Side-chain recognition between a helical minibinder and a cupin protein

The target is a cupin domain-containing protein from the Terrabacteria group of bacteria, and the sequence used may be a single domain of it. The binding site spreads over several strands and their connecting loops, mixing charged, polar and hydrophobic side chains.

Target sequence: MIKRASEMVKEIKEQMRGGKGSIEILHIFQQEELKGKARLCAKITIAPGSSIGLHQHENEEEIFYVVQGKGTVNDNGTLSEVKAGDAILTGNGASHSVENTGESPLEMIAVILLY

Starting binder, 83 residues: NPRQTFRILEQLVDAFERQVNQQQHEITQQQVRAARRFIRRVRRVLRRLRRLGEEGMTQRDEQQMRQYERQINRFQDRLYGPY

The predicted pose of the binder on its target:
């Protein structure tokens, strides 16, 4: 199956998880289209100064792969900078937040795998 | 590590409270009241544990805090969805 960009569903979230500003979620595939145990397969775009607030992943894990830009991640209590080419894995009860501390859009592929 | 778990829970409840305050129009007044009552309960526990200090917190306290982390996550998902 090939999904065309024009068929993908887009959402805009404000203050996601108690964060700041705007987050765009482009659903590459909807959960119903996936046979595997995943609930998110998306490209996330975080505007400069915007963030996803700290939240937990329980009985699941989230992969972020940074496609473009840079930001600061709270990785279960540890702050770290990430940039294009970096990946973040958070699961099994751990928590994370992501902030775009750069001046251009932070774009990441996001996949949530269910346990 | 109870110290790390305490810090994470404090940040999680802060983020949840910000979301409730900023997005209360997305949910019912009954849901807002329930969320705020729950937040107050978590903060009371955090205040008690802070008074005990890092060396006074036990593994049972850490388990209680992890249970609250899960409750925050589920509450948030019910109110605003899993994203």
């Amino acid at each position: 199956m090939i999904k065309r960009a024009s068929e993908m569903v887009k959402e805009i979230k404000e203050q996601m998880r108690g964060g700041k500003g705007s987050i765009e979620i482009l659903h590459i595939f909807q959960q119903e289209e996936l046979k595997g145990k995943a609930r998110l397969c998306a490209k996330i775009t975080i505007a400069p100064g915007s963030s996803i607030g700290l939240h937990q992943h329980e009985n699941e894990e989230e992969i972020f792969y940074v496609v473009q830009g840079k930001g600061t991640v709270n990785d279960n209590g540890t702050l770290s900078e990430v940039k294009a080419g970096d990946a973040i894995l958070t699961g099994n009860g751990a928590s994370h937040s992501v902030e775009n501390t750069g001046e251009s859009p932070l774009e990441m592929i996001a996949v949530i795998l269910l346990y | 590590n109870p110290r790390q778990t305490f810090r994470i829970l404090e940040q999680l409840v802060d983020a949840f409270e910000r979301q409730v305050n900023q997005q209360q129009h997305e949910i019912t007044q009954q849901q807002v009241r329930a969320a705020r009552r729950f937040i107050r309960r978590v903060r009371r526990v955090l205040r008690r544990l802070r008074r005990l200090g890092e060396e006074g917190m036990t593994q049972r306290d850490e388990q209680q805090m992890r249970q609250y982390e899960r409750q925050i996550n589920r509450f948030q998902d019910r109110l605003y969805g899993p994203y």

The binder meets the target with its first helix, its third helix and a short C-terminal loop. Each step mutates the best binder so far, called the parent, and is compared with it. All structures and effects here are computed, so every verdict reflects a model's assessment of the interface and none comes from an experiment.

The first step changes leucine 12 to aspartate, and a large loss of affinity is predicted. In the parent, this first-helix leucine rests against target Leu54 and His55, whereas the mutant cannot be placed on the target with confidence. Burying a carboxylate beside a leucine probably costs hydration while giving up hydrophobic contact. Leu12 stays.

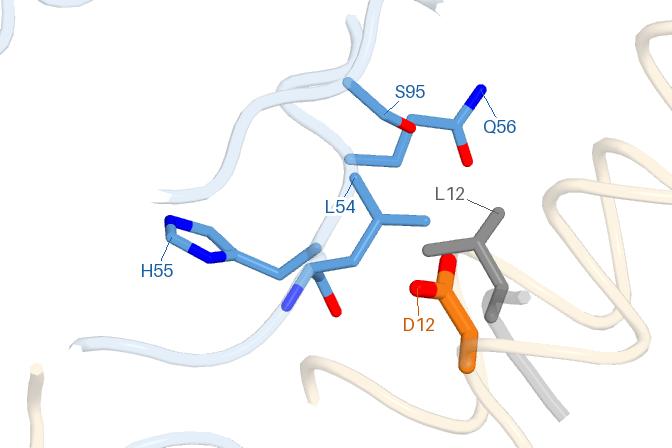
Leucine 12 to aspartate near target Leu54, His55 and Gln56, with the old side chain gray, the new one orange and target residues blue. Throughout, dashed lines are the polar contacts of just the one model drawn; only those that persist from model to model count as bonds in the text.

Mutating the terminal tyrosine 83 to asparagine leaves predicted affinity about the same. The tyrosine lies against target Ile25, His27 and Leu40, and its backbone hydrogen-bonds to target Arg17. Asparagine instead touches target Met16 and makes a backbone bond to target Arg39. The new contacts may offset the old ones, and the parent is kept.

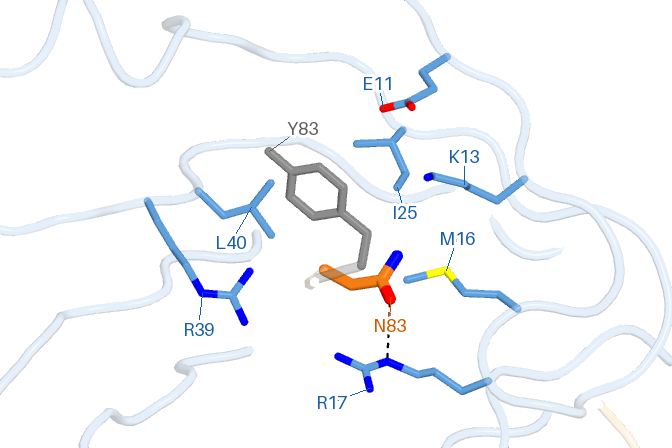
Tyrosine 83 to asparagine, shown with target Met16, Arg17, Ile25, Arg39 and Leu40.

Changing the neighboring proline 82 to glycine is expected to enhance affinity greatly. The proline backbone hydrogen-bonds to target Arg17 and Arg39, and glycine keeps only the bond to Arg39. Binder Tyr83, however, gains contact with target Met16 and Ile112 and a backbone bond to target His55. Glycine allows backbone angles that proline forbids, which plausibly lets the tyrosine settle further into its hydrophobic site. This mutant becomes the parent.

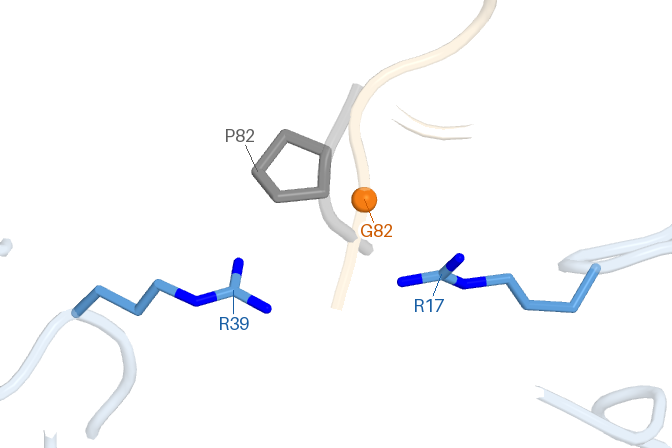
Proline 82 to glycine beside target Arg17 and Arg39.

Glutamine 22 to histidine, in the first helix, is neutral in silico. Histidine keeps the contact with target Gln15 and adds a hydrogen bond to it, while binder Arg18 comes to rest on target Gly18. In exchange, binder Gln19 loses target Arg17, and binder Gln23 loses its bond to the backbone of target Glu14. Gains and losses appear to cancel, and Gln22 remains.

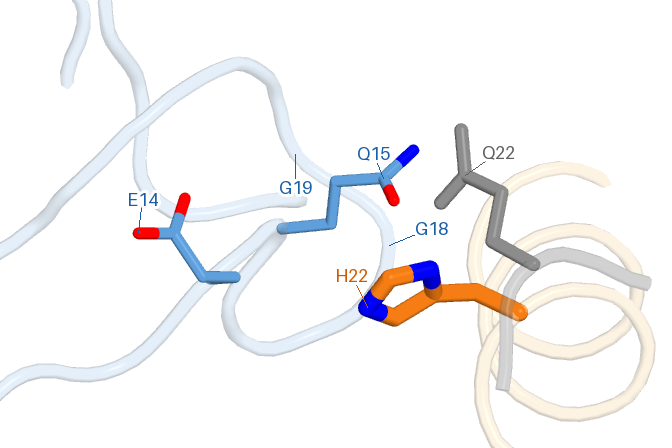
Glutamine 22 to histidine, with target Glu14, Gln15, Gly18 and Gly19.

With glutamine 19 changed to glutamate, the binder is far less likely to bind, by the model. The glutamine, also in the first helix, lies against target Arg17. Glutamate might seem a natural partner for arginine, yet it forms no salt bridge and only grazes target Arg17 and Gly18. An unpaired charge may be the cost, and a new hydrogen bond from binder Tyr83 to target Glu11 does not make up for it. The mutation is dropped.

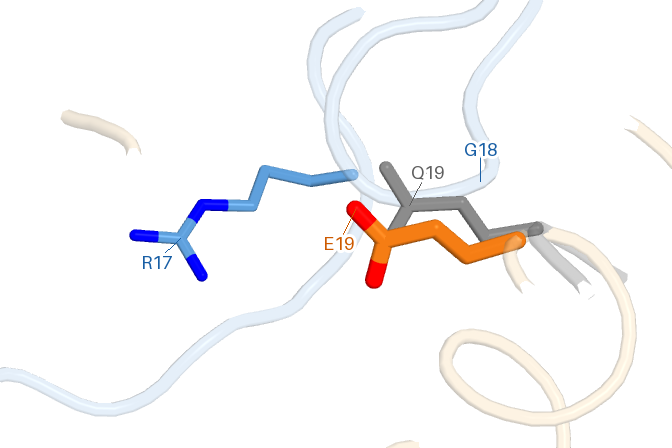
Glutamine 19 to glutamate near target Arg17 and Gly18.

Glycine 82 to tyrosine strongly underperforms in silico. The backbone bond to target Arg39 survives, and the new ring leans on target Arg17. Binder Tyr83 gains a hydrogen bond to target Glu11 but loses target Ile112, a contact that arrived with the glycine. Both proline and tyrosine at position 82 thus seem to keep the terminal residue from its best placement. Gly82 stays.

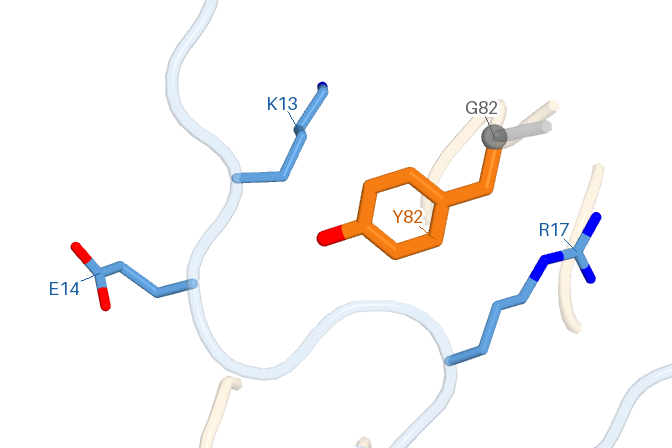
Glycine 82 to tyrosine, with target Lys13, Glu14 and Arg17.

The next step combines alanine 15 to histidine, arginine 18 to leucine and tyrosine 83 to phenylalanine, for a large predicted loss. In the first helix, Ala15 scarcely meets the target, while histidine presses against target Gly18, Gly53 and Leu54 and bonds to the backbones of target Arg17 and Leu54. Leucine gives up the bond from Arg18 to the backbone of target Gly18 and finds no lasting partner. Phenylalanine keeps most of the tyrosine's contacts but loses target His27, and its backbone bond moves from target His55 to Arg39.

Binder Gln11, Gln19 and Gln22 also lose side-chain contacts, while binder Ile8 and Gln11 find new ones, suggesting that the helix shifts. No single mutation can be blamed, and none is kept.

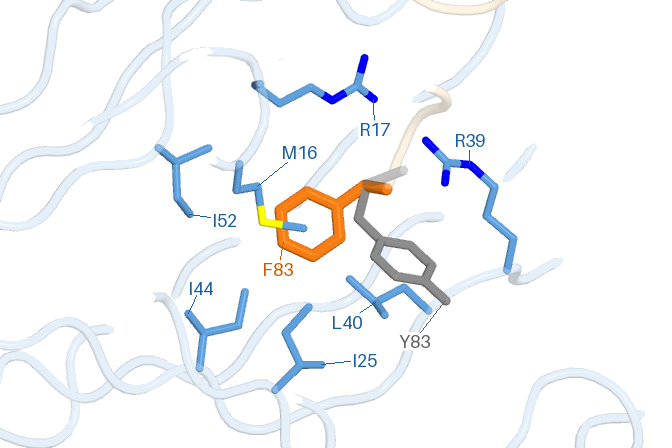
Tyrosine 83 to phenylalanine, with target Met16, Arg17, Ile25, Arg39 and Leu40.

In the third helix, glutamate 69 to serine is expected to reduce affinity. Glutamate only brushes target Gln56 and Gly93 in this parent, and serine brushes Gln56 alone, while binder Asn73 gains a bond to that residue's backbone. These contacts do not explain the loss, although serine's weaker preference for helices could contribute. The parent is unchanged.

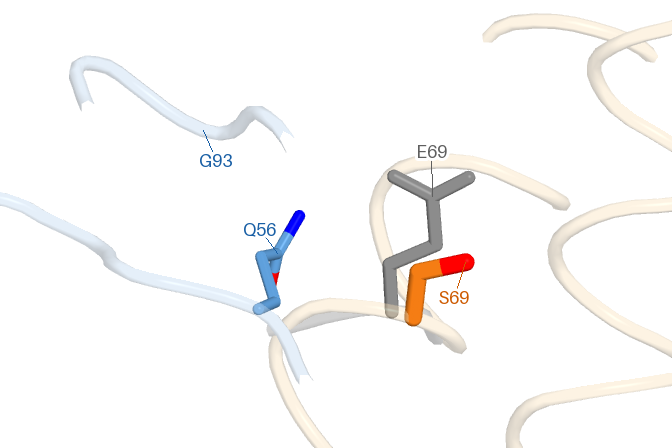
Glutamate 69 to serine near target Gln56 and Gly93.

Glutamine 23 to histidine brings a predicted gain. From the first helix, glutamine hydrogen-bonds to the backbone of target Glu14, and histidine bonds to the backbones of both Glu14 and Gln15. The rigid imidazole, able to donate and accept hydrogen bonds, appears well matched to this stretch of main chain. Although binder Tyr83 loses touch with target Met16, the mutant becomes the parent.

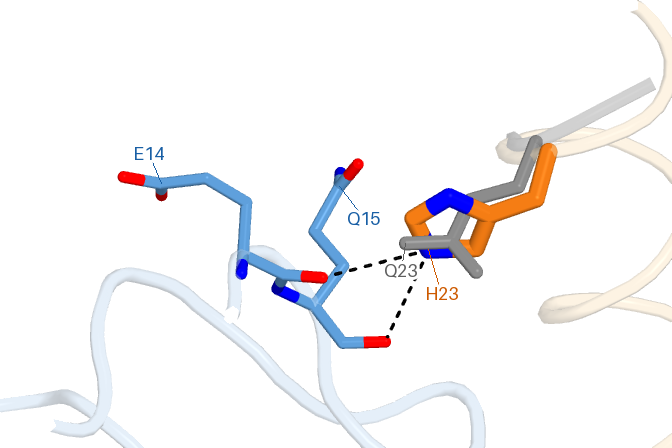
Glutamine 23 to histidine beside target Glu14 and Gln15.

Near the start of the first helix, glutamine 4 to arginine makes no appreciable difference to predicted affinity. Both residues hydrogen-bond to the backbone of target Asn76, so the added length and charge seem to offer nothing further. Gln4 is retained.

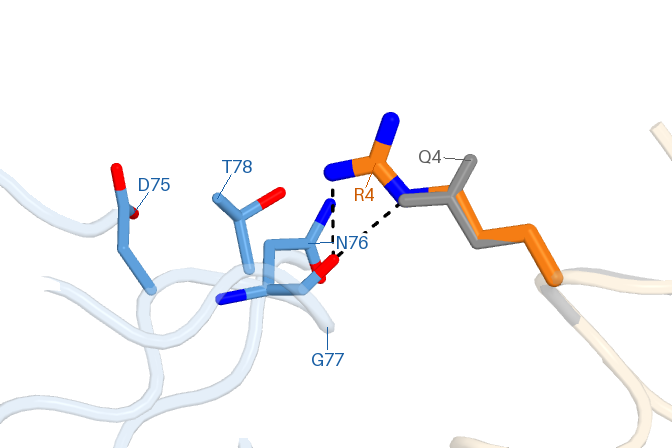
Glutamine 4 to arginine, with target Asp75, Asn76, Gly77 and Thr78.

Glutamate 69 to glutamine performs on a par with the parent in silico. Like glutamate, glutamine makes only a glancing contact with target Gln56. Taken with the serine result, this suggests that a long, helix-friendly side chain matters more here than a negative charge. The parent stands.

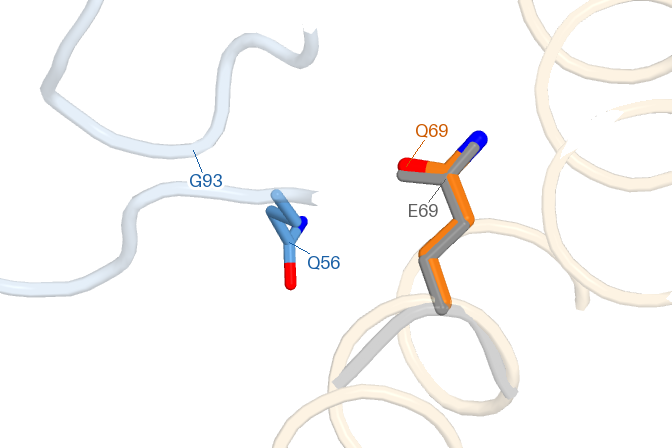
Glutamate 69 to glutamine near target Gln56 and Gly93.

One helical turn along, asparagine 73 to threonine leaves the binder about as likely to bind, by the model. Asparagine sits against target Gln56, and threonine hydrogen-bonds to it. A bond between exposed polar groups largely replaces bonds to water, which may be why it earns nothing. Asn73 stays.

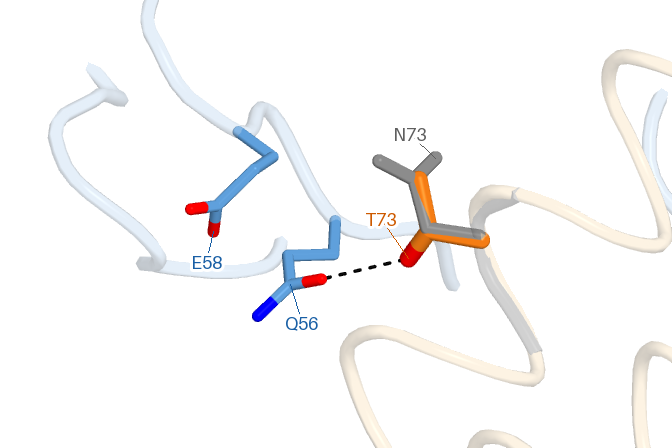
Asparagine 73 to threonine, with target Gln56 and Glu58.

Glutamine 4 to asparagine is also predicted to be neutral. The shorter amide still reaches the backbone of target Asn76, and binder Ile8 gains contact with target Gly77. Position 4 seems to accept hydrogen-bond donors of quite different lengths, and the parent is kept.

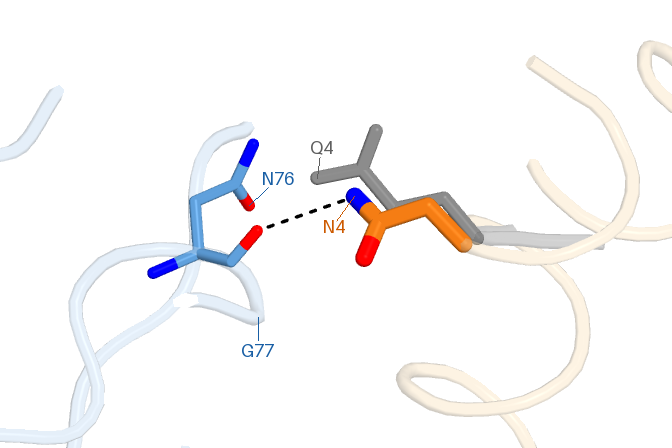
Glutamine 4 to asparagine beside target Asn76 and Gly77.

Histidine 23 to asparagine underperforms in silico. The bonds to the backbones of target Glu14 and Gln15 fade to marginal contact, probably because asparagine is too short to present its amide where glutamine or histidine can bond. A salt bridge from binder Asp77 to target Arg17 and renewed contact between binder Tyr83 and target Met16 do not compensate. His23 stays.

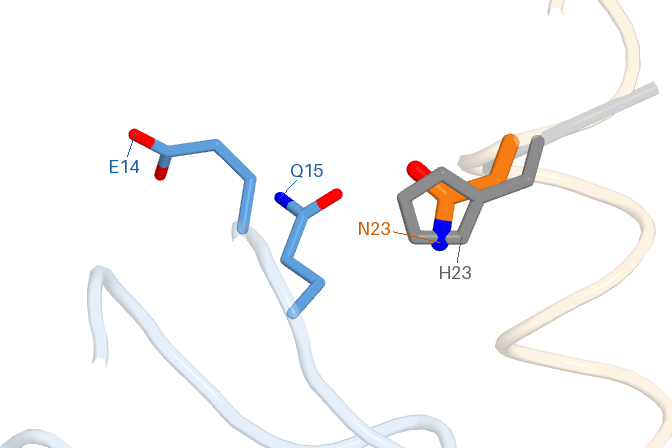
Histidine 23 to asparagine near target Glu14 and Gln15.

Histidine 23 to lysine is expected to reduce affinity sharply. Lysine replaces the histidine's backbone bonds with no stable contact, so length alone is not enough, and its flexible, charged tip may prefer solvent. The helix also appears to move. Binder Gln11, Leu12 and Arg18 lose their respective contacts with target Leu54, His55 and Gly18, while binder Ile8 picks up target Leu54 and Ser95 and Gln11 bonds to the backbone of target Gly77. The mutation is discarded.

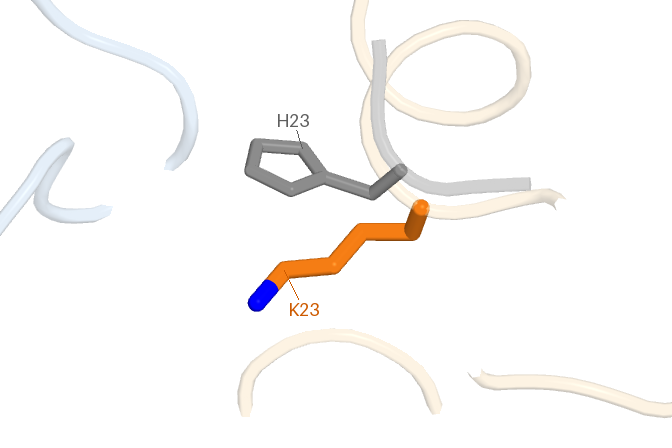
Histidine 23 to lysine, with the old binder laid onto the new pose and no target residue near enough to draw.

Leucine 12 to glycine gives a large predicted loss. Without a side chain, the position loses target His55 and hardly reaches target Leu54, though binder Tyr83 regains target Met16. Glycine adds no charge, so the feature shared with the aspartate mutant is the missing hydrophobic bulk. Both residues may also weaken the helix. Leu12 is retained.

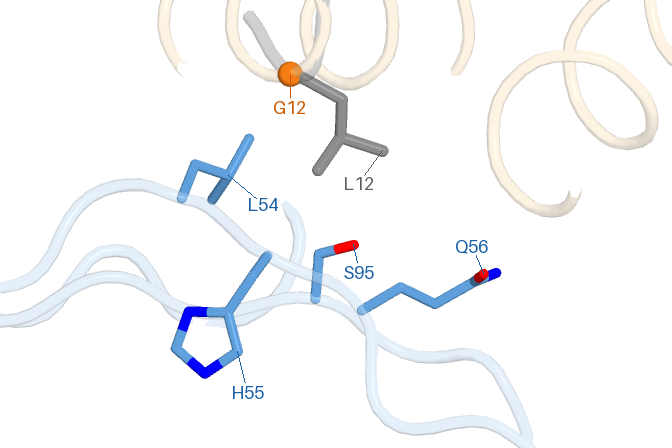
Leucine 12 to glycine, with target Leu54, His55, Gln56 and Ser95.

Together, glutamine 22 to glutamate, glutamate 69 to isoleucine and asparagine 73 to glutamine make the binder much less likely to bind, by the model. In the parent, Gln22 meets target Gln15, Asn73 meets target Gln56, and Glu69 lies at the fringe. The mutant has no reliable modelled arrangement, so there are no new contacts to interpret. None of these mutations is tested alone, the cause stays open, and all are dropped.

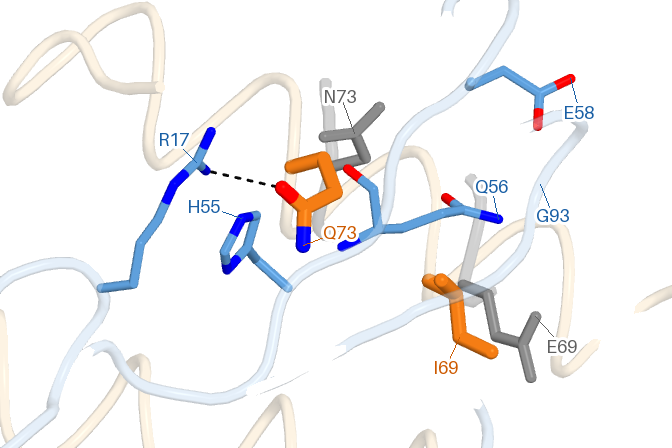
Asparagine 73 to glutamine and glutamate 69 to isoleucine, with target Arg17, His55, Gln56, Glu58 and Gly93.

Glutamine 22 to histidine, now in the parent carrying His23, again leaves predicted affinity essentially level. Histidine adds a hydrogen bond to the existing contact with target Gln15, this time with no losses elsewhere. The bond itself therefore seems to be worth little, and Gln22 remains.

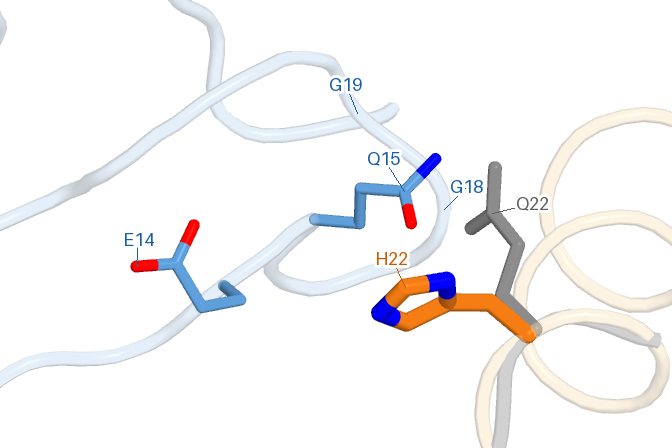
Glutamine 22 to histidine in the His23 parent, with target Glu14, Gln15, Gly18 and Gly19.

Combining glutamine 4 to arginine, glutamine 11 to glutamate and glutamate 69 to glutamine outperforms the parent in silico. Arg4 now only skims target Asn76, in place of the backbone bond, and Gln69 stays marginal at target Gln56. Binder Glu11, in the first helix, keeps the glutamine's contact with target Leu54 and its hydrogen bond to target Asn74, while binder Ile8 gains target Gly77. A carboxylate may accept that bond more strongly than an amide does. The mutations at 4 and 69 are each neutral alone, but Glu11 is never isolated, so the gain belongs to the combination. All three are carried forward.

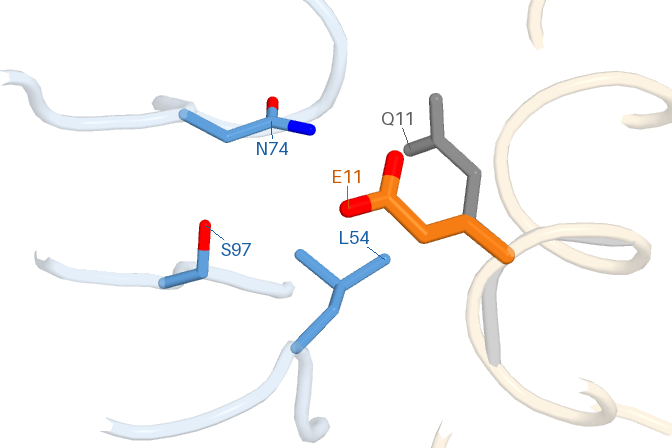
Glutamine 11 to glutamate, with target Leu54, Asn74 and Ser97.

This last parent is the best design overall. It differs from the start by Arg4, Glu11, His23, Gln69 and Gly82, its modelled interface is confident, and it is expected to bind far better than the starting binder.

Final binder: NPRRTFRILEELVDAFERQVNQHQHEITQQQVRAARRFIRRVRRVLRRLRRLGEEGMTQRDEQQMRQYQRQINRFQDRLYGGY

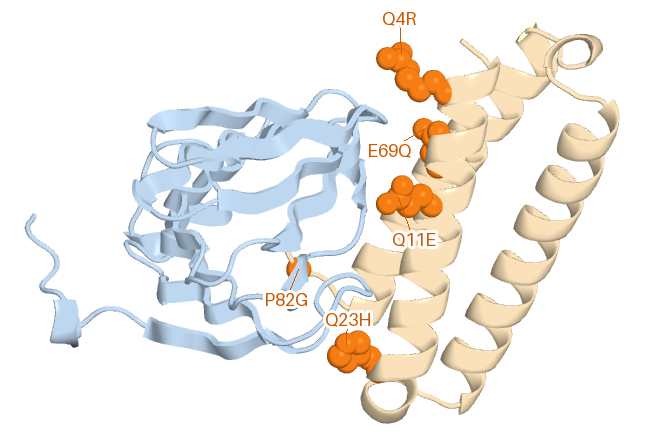
The final complex, with the target pale blue, the binder pale orange and the side chains that differ from the start as orange spheres.

Against this target, the predictions favor a first helix with hydrophobic bulk at position 12, where leucine covers target Leu54 and His55, and a histidine at 23 that bonds to the backbones of target Glu14 and Gln15. They prefer neutral glutamine to glutamate at 19, beside target Arg17. In the best design, binder Ile8 and Glu11 engage the region around target Asn74 and Asn76, and binder Arg18 bonds to target Gly18, though none is tested alone.

At the C-terminus, the predictions favor glycine at 82, which appears to let Tyr83 reach target Ile112 as well as Ile25, His27 and Leu40. The tyrosine's own worth is less certain, since asparagine matches it in the proline-containing start. The third helix supplies polar contacts, with binder Arg70 and Arg74 at target Glu58 and binder Gln76 at target Arg17. Positions 4, 22 and 73 tolerate the polar replacements tried singly, and 69 accepts glutamate or glutamine.

The models argue against aspartate or glycine at 12, glutamate at 19, asparagine or lysine at 23, serine at 69, and proline or tyrosine at 82. They give little reward for extra hydrogen bonds to the target's glutamine side chains, and more for a well-seated helix and a flexible terminal loop.